# Designing a minibinder for Fictibacillus DinB

The target is the damage-inducible protein DinB from Fictibacillus.

Target sequence: MNRITPILRQLEVANRSILNLIDSMEASDLDISLGQNKRNVRELLTHISSIYKADVLIMNETGQKEIEKFYSGHDPQTSGQIKERLTSNFEYLKDSIRHYREEDWLVVTTSWWGVSYSRYEWMLEILAHTYHHRGQLHTALSMNGKDLAVPLFE

Starting binder sequence: SDIDSMSADELDAEIRRLAKEAVEKGNYRAIAIARAFGGQDPISDEPFDPESLDLSKLSLEQRRIAIKMVRDALDD

All structures here are computer models, and every effect on binding is predicted from them rather than measured.

## Trial 1: F37Y, I43T and S59T

In the starting binder, F37 in helix 2 rests against target E68, loop residue I43 lies on target W113, and S59 has no steady partner. Under F37Y, I43T and S59T, predicted binding is worse.

Y37 adds a hydrogen bond to target E68, but T43 only grazes target W113 and G114, and T59 stays uninvolved. Binder helix 3 also loses hydrogen bonds to target E68 and G73. These losses may outweigh the new bond, though no single swap can be blamed.

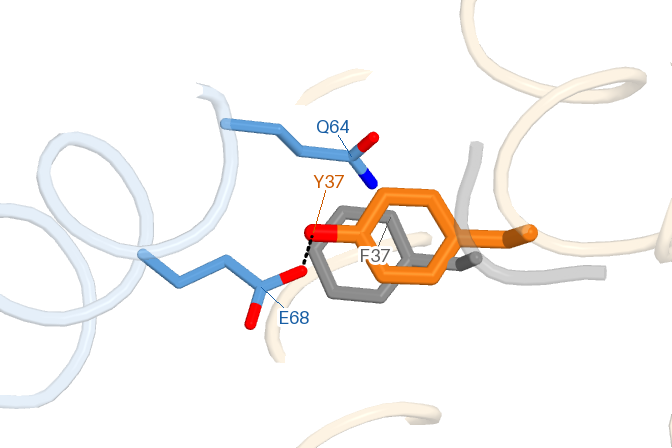
F37Y beside target Q64 and E68, with the old side chain gray, the new one orange and target residues blue. Dashes in these pictures mark polar contacts in a single prediction; the text counts only contacts that most of the models share.

## Trial 2: M69F

Binder M69, in helix 3, sits among target I67, Y71 and W112. The M69F mutant should bind less avidly than the parent, the best design so far.

The ring reaches the same residues, but neighboring contacts shift, and binder E61 and K68 lose their hydrogen bonds to the target G73 backbone. A rigid ring probably fits this hydrophobic site less easily than flexible methionine.

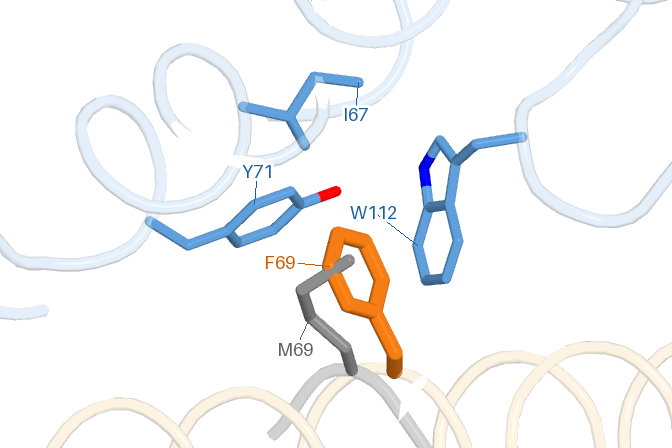
M69F with target I67, Y71 and W112.

## Trial 3: I43V

This swap trims binder I43, which leans on target W113. When you put I43V into the binder, predicted affinity holds.

Valine still touches W113, so isoleucine's extra carbon appears to add little. The parent stays.

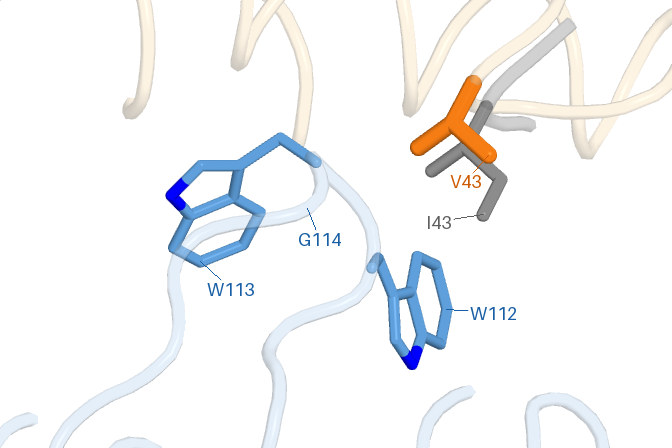
I43V with target W112, W113 and G114.

## Trial 4: M69V

Binder M69, the contact for target I67, Y71 and W112, now becomes a short, branched residue. Under M69V, computed affinity goes down.

Valine reaches only Y71. Taken with the phenylalanine result, this suggests that the site needs both length and flexibility, and that hydrophobicity alone is not enough.

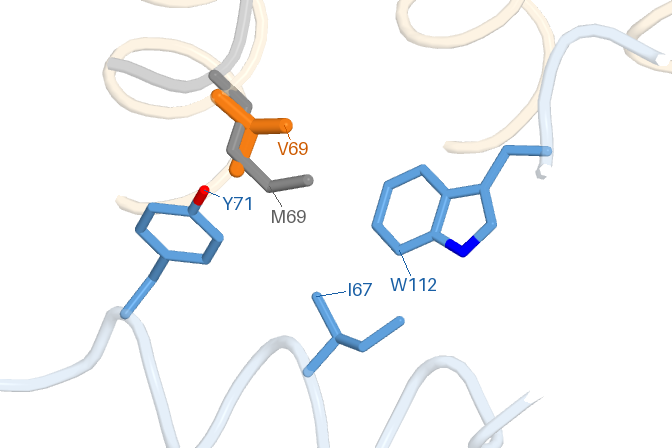
M69V with target I67, Y71 and W112.

## Trial 5: D75N

Binder D75, at the end of helix 3, lies against target R39 and forms a salt bridge with it. For the D75N variant, the predicted result is parity with the parent.

Asparagine gives up the salt bridge but stays against R39 and hydrogen-bonds to it through the backbone. The charge seems dispensable, perhaps because binder D72 and D76 also pair with that arginine. The swap is not kept.

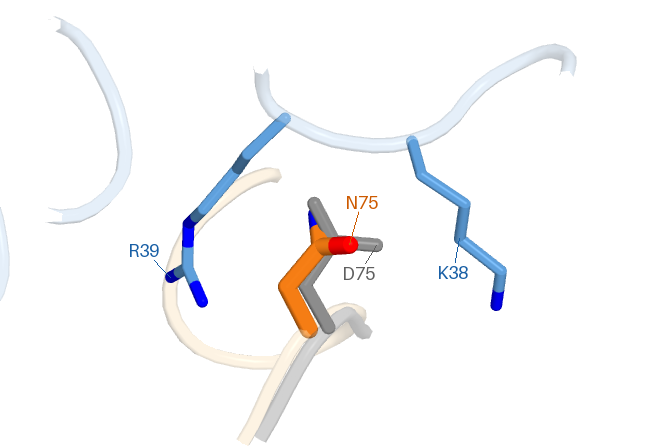
D75N with target K38 and R39.

## Trial 6: I43Q

Glutamine replaces binder I43, the loop's hydrophobic contact with target W113. Introducing I43Q is predicted to raise binding.

Q43 hydrogen-bonds to the backbone of target W112 and settles against G114. Its longer, polar side chain can probably use backbone groups that neither isoleucine nor valine can bond with. This design becomes the parent.

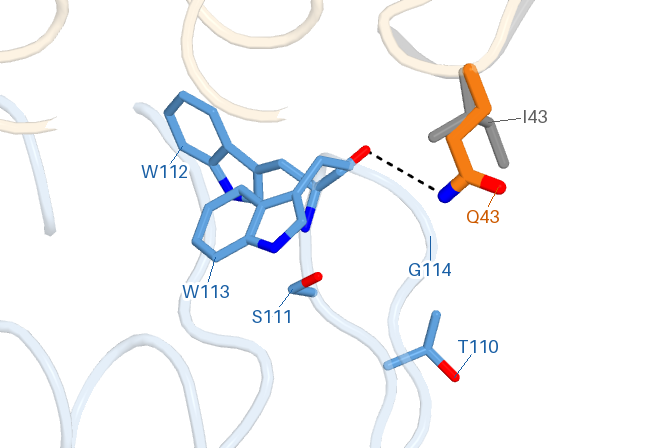
I43Q with target T110, S111, W112, W113 and G114.

## Trial 7: D75N

With Q43 in place, binder D75 still forms its salt bridge with target R39, and the asparagine swap is repeated. Under D75N, modelled binding is essentially unaffected.

N75 again keeps the side-chain contact and makes a backbone hydrogen bond to R39, which supports the idea that this position needs no charge. The parent is unchanged.

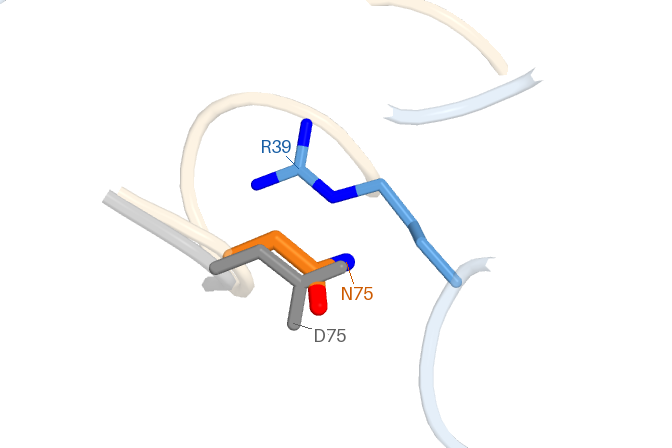
D75N with target R39.

## Trial 8: D4Q, R29L and D75Y

In the parent, D4 in the N-terminal loop hydrogen-bonds to target H74, R29 in helix 2 lies across target W113, and D75 pairs with target R39. The mutant carrying D4Q, R29L and D75Y should bind less avidly than the parent.

Q4 touches H74 without the hydrogen bond, L29 remains on W113, and Y75 holds R39 only through a backbone hydrogen bond. Binder P42 and Q43 gain contacts with target W112 and W113, respectively. Weaker polar pairing may explain the loss, but the swaps cannot be separated here.

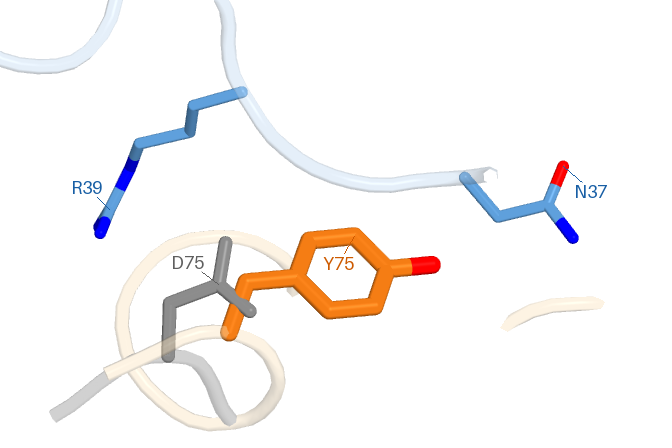
D75Y with target N37 and R39.

## Trial 9: D76Q

The binder's last residue, D76, hydrogen-bonds to target H47, H129 and H133. When you put D76Q into the binder, predicted affinity falls.

Glutamine loses those bonds and merely brushes H129 and H133. A short carboxylate likely has the reach and the acceptor oxygens that this histidine cluster needs, whereas a longer, neutral amide does not.

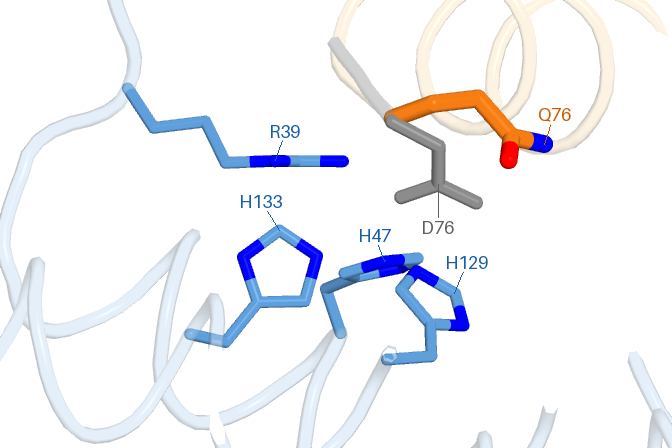
D76Q with target R39, H47, H129 and H133.

## Trial 10: I65A

Binder I65, in helix 3, covers target E68, Y71 and S72. Under I65A, computed affinity goes down.

Alanine retains only Y71. A few contacts form elsewhere, but binder D4, Q43 and E61 all lose hydrogen bonds to the target. Removing this much bulk may leave a gap and let the binder shift.

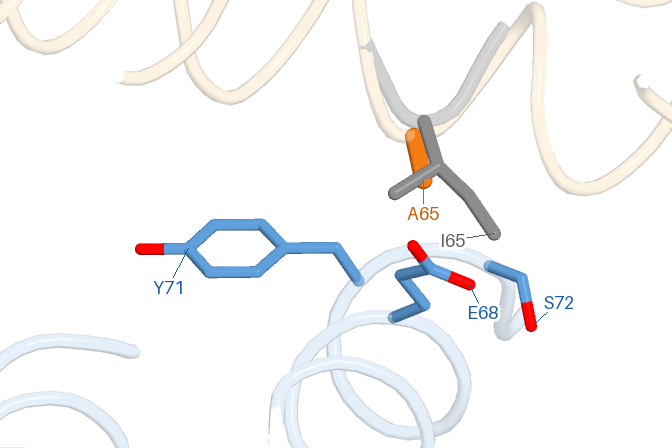
I65A with target E68, Y71 and S72.

## Trial 11: I65V

Binder I65, against target E68, Y71 and S72, is now shortened by just one carbon. For the I65V variant, the predicted result is a gain over the parent.

Valine keeps E68 and Y71 and lets go of S72, with no other contacts changing. The contacts alone do not explain the gain, but valine may fill space that alanine leaves empty with less crowding than isoleucine. V65 joins Q43 in the parent.

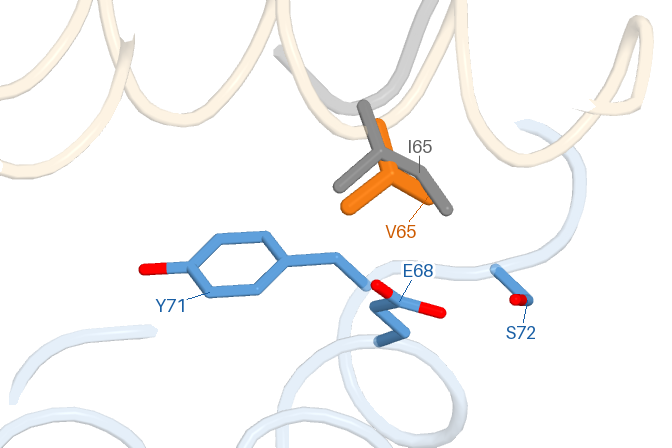
I65V with target E68, Y71 and S72.

## Trial 12: R29I, A32R and V65R

Binder R29 and A32 both meet target W113, while V65 sits on target E68 and Y71. Introducing R29I, A32R and V65R is predicted to lower binding sharply.

I29 and R32 still touch W113, and R65 trades E68 for target I67. More of the binder meets W113, but F37 leaves target E68, and E61 and K68 lose their bonds to the target G73 backbone. Arginines at formerly small positions plausibly push the binder out of register, although no swap is isolated.

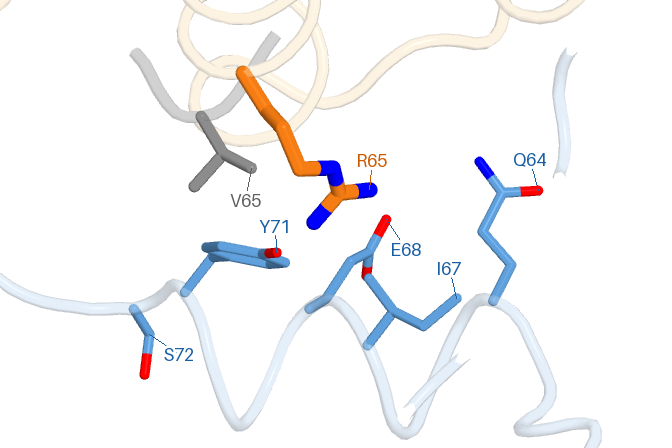
V65R with target Q64, I67, E68, Y71 and S72.

## Trial 13: D4N

Binder D4, which hydrogen-bonds to target H74, is changed to its neutral amide. Under D4N, predicted binding is about the same.

N4 touches H74 without the hydrogen bond, suggesting that this peripheral bond contributes little. The parent keeps D4.

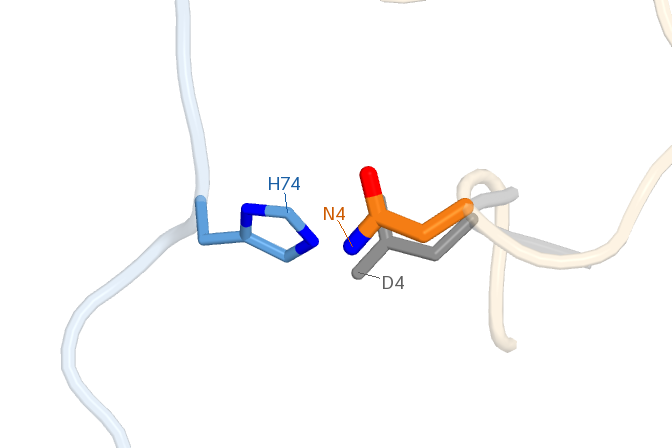
D4N with target H74.

## Trial 14: E61P

Binder E61, early in helix 3, touches target S72 and hydrogen-bonds to the G73 backbone. The E61P mutant should bind far less avidly than the parent.

Proline makes no lasting contact with the target. Binder D4 also loses its bond to target H74, and binder K25 comes close to the like-charged target K38. Proline cannot replace glutamate's hydrogen bond and may distort the helix too, so the cost could be both chemical and structural.

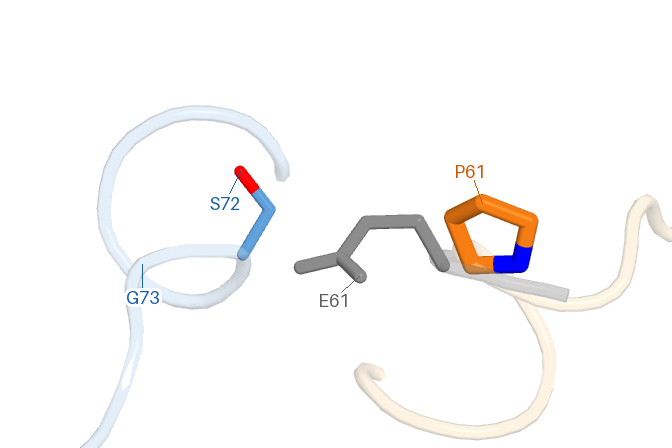
E61P with target S72 and G73.

## Trial 15: D4N, A19G and D75L

Binder D4 bonds to target H74, A19 in helix 1 has no steady target partner, and D75 forms a salt bridge with target R39. When you put D4N, A19G and D75L into the binder, predicted affinity rises.

N4 both touches and hydrogen-bonds to H74, while G19 stays out of the interface. L75 lies along R39, and binder D72 regains a salt bridge with that arginine. Leucine may suit arginine's aliphatic stem while D72 handles its charge. D4N alone made no clear difference, which points to the other swaps or the combination without singling one out. All three are carried forward.

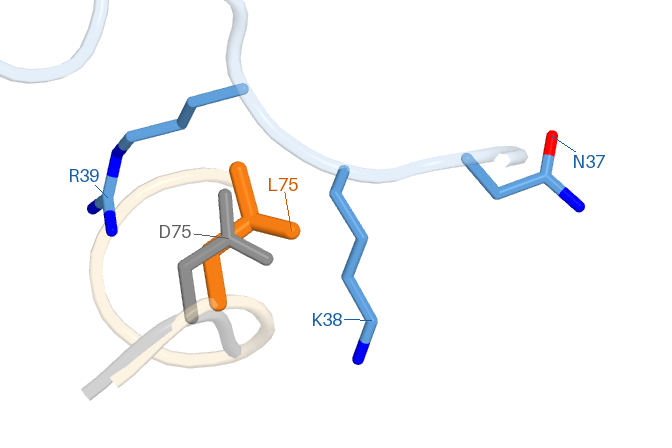
D75L with target N37, K38 and R39.

## Trial 16: R29L

Binder R29, which lies across target W113, is now changed to leucine on its own. Under R29L, computed affinity goes down.

Leucine keeps the W113 contact, but the binder's far end rearranges. L75 gains contacts with target H47 and Q136, while D76 loses its salt bridge with target R39 and its hold on H47. That disruption may account for the loss, though the contacts do not show how position 29 causes it.

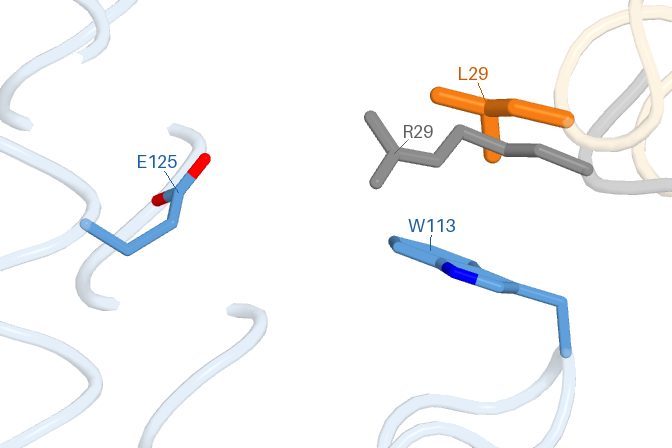
R29L with target W113 and E125.

## Trial 17: R29Q

Glutamine takes the place of binder R29 on target W113. For the R29Q variant, the predicted result is parity with the parent.

Q29 maintains the contact, and nothing else shifts. Since glutamine is tolerated and leucine is not, the position seems to prefer a long side chain with a polar tip, charged or neutral. R29 stays.

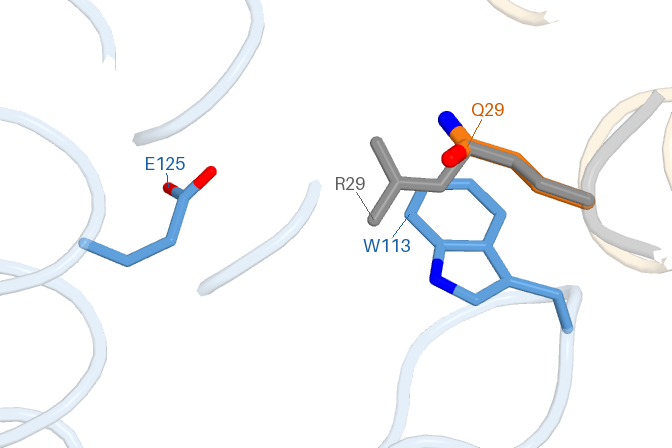
R29Q with target W113 and E125.

## The final design

The best design comes from trial 15 and carries D4N, A19G, I43Q, I65V and D75L. It is predicted to bind far better than the starting binder, and its interface is modelled with confidence.

Final binder sequence: SDINSMSADELDAEIRRLGKEAVEKGNYRAIAIARAFGGQDPQSDEPFDPESLDLSKLSLEQRRVAIKMVRDALLD

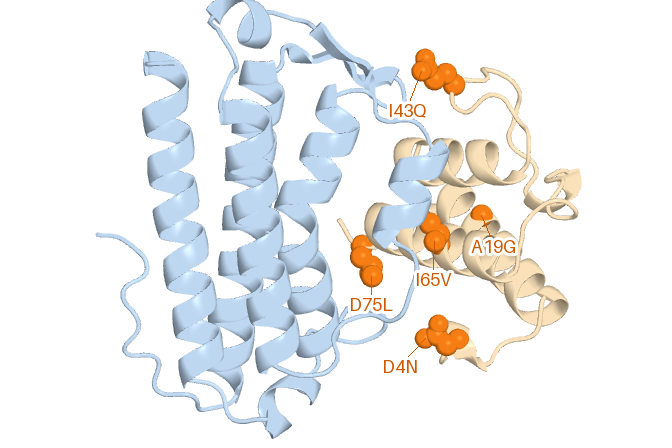
The whole final complex, with the target pale blue, the binder pale orange and side chains that differ from the start as orange spheres.

## What this target wants

The predictions favor a close-fitting hydrophobic center. Binder position 69 does best with flexible methionine against target I67, Y71 and W112, and position 65 with valine against target E68 and Y71. Phenylalanine or valine at 69 and alanine at 65 are disfavored.

Binder R29, A32, I33, A36 and F37 cover target W112 and W113, though I33 and A36 are untested. The models favor arginine or glutamine over leucine at 29, and caution against adding arginines at 32 and 65 in combination with I29. Glutamine is preferred at binder position 43, although in the final model it touches target G114 without its earlier hydrogen bond to W112.

Polar contacts flank this center. Binder E61 and K68 bond to the target G73 backbone, and several designs with weaker predicted binding lose those bonds. Proline at 61 is strongly disfavored. The predictions also favor keeping aspartate at binder position 76 for target R39, H47, H129 and H133, with the untested binder D72 alongside it at R39 and H47. Binder positions 4 and 75 can do without a negative charge: asparagine is tolerated at either, and the best design pairs N4 with L75.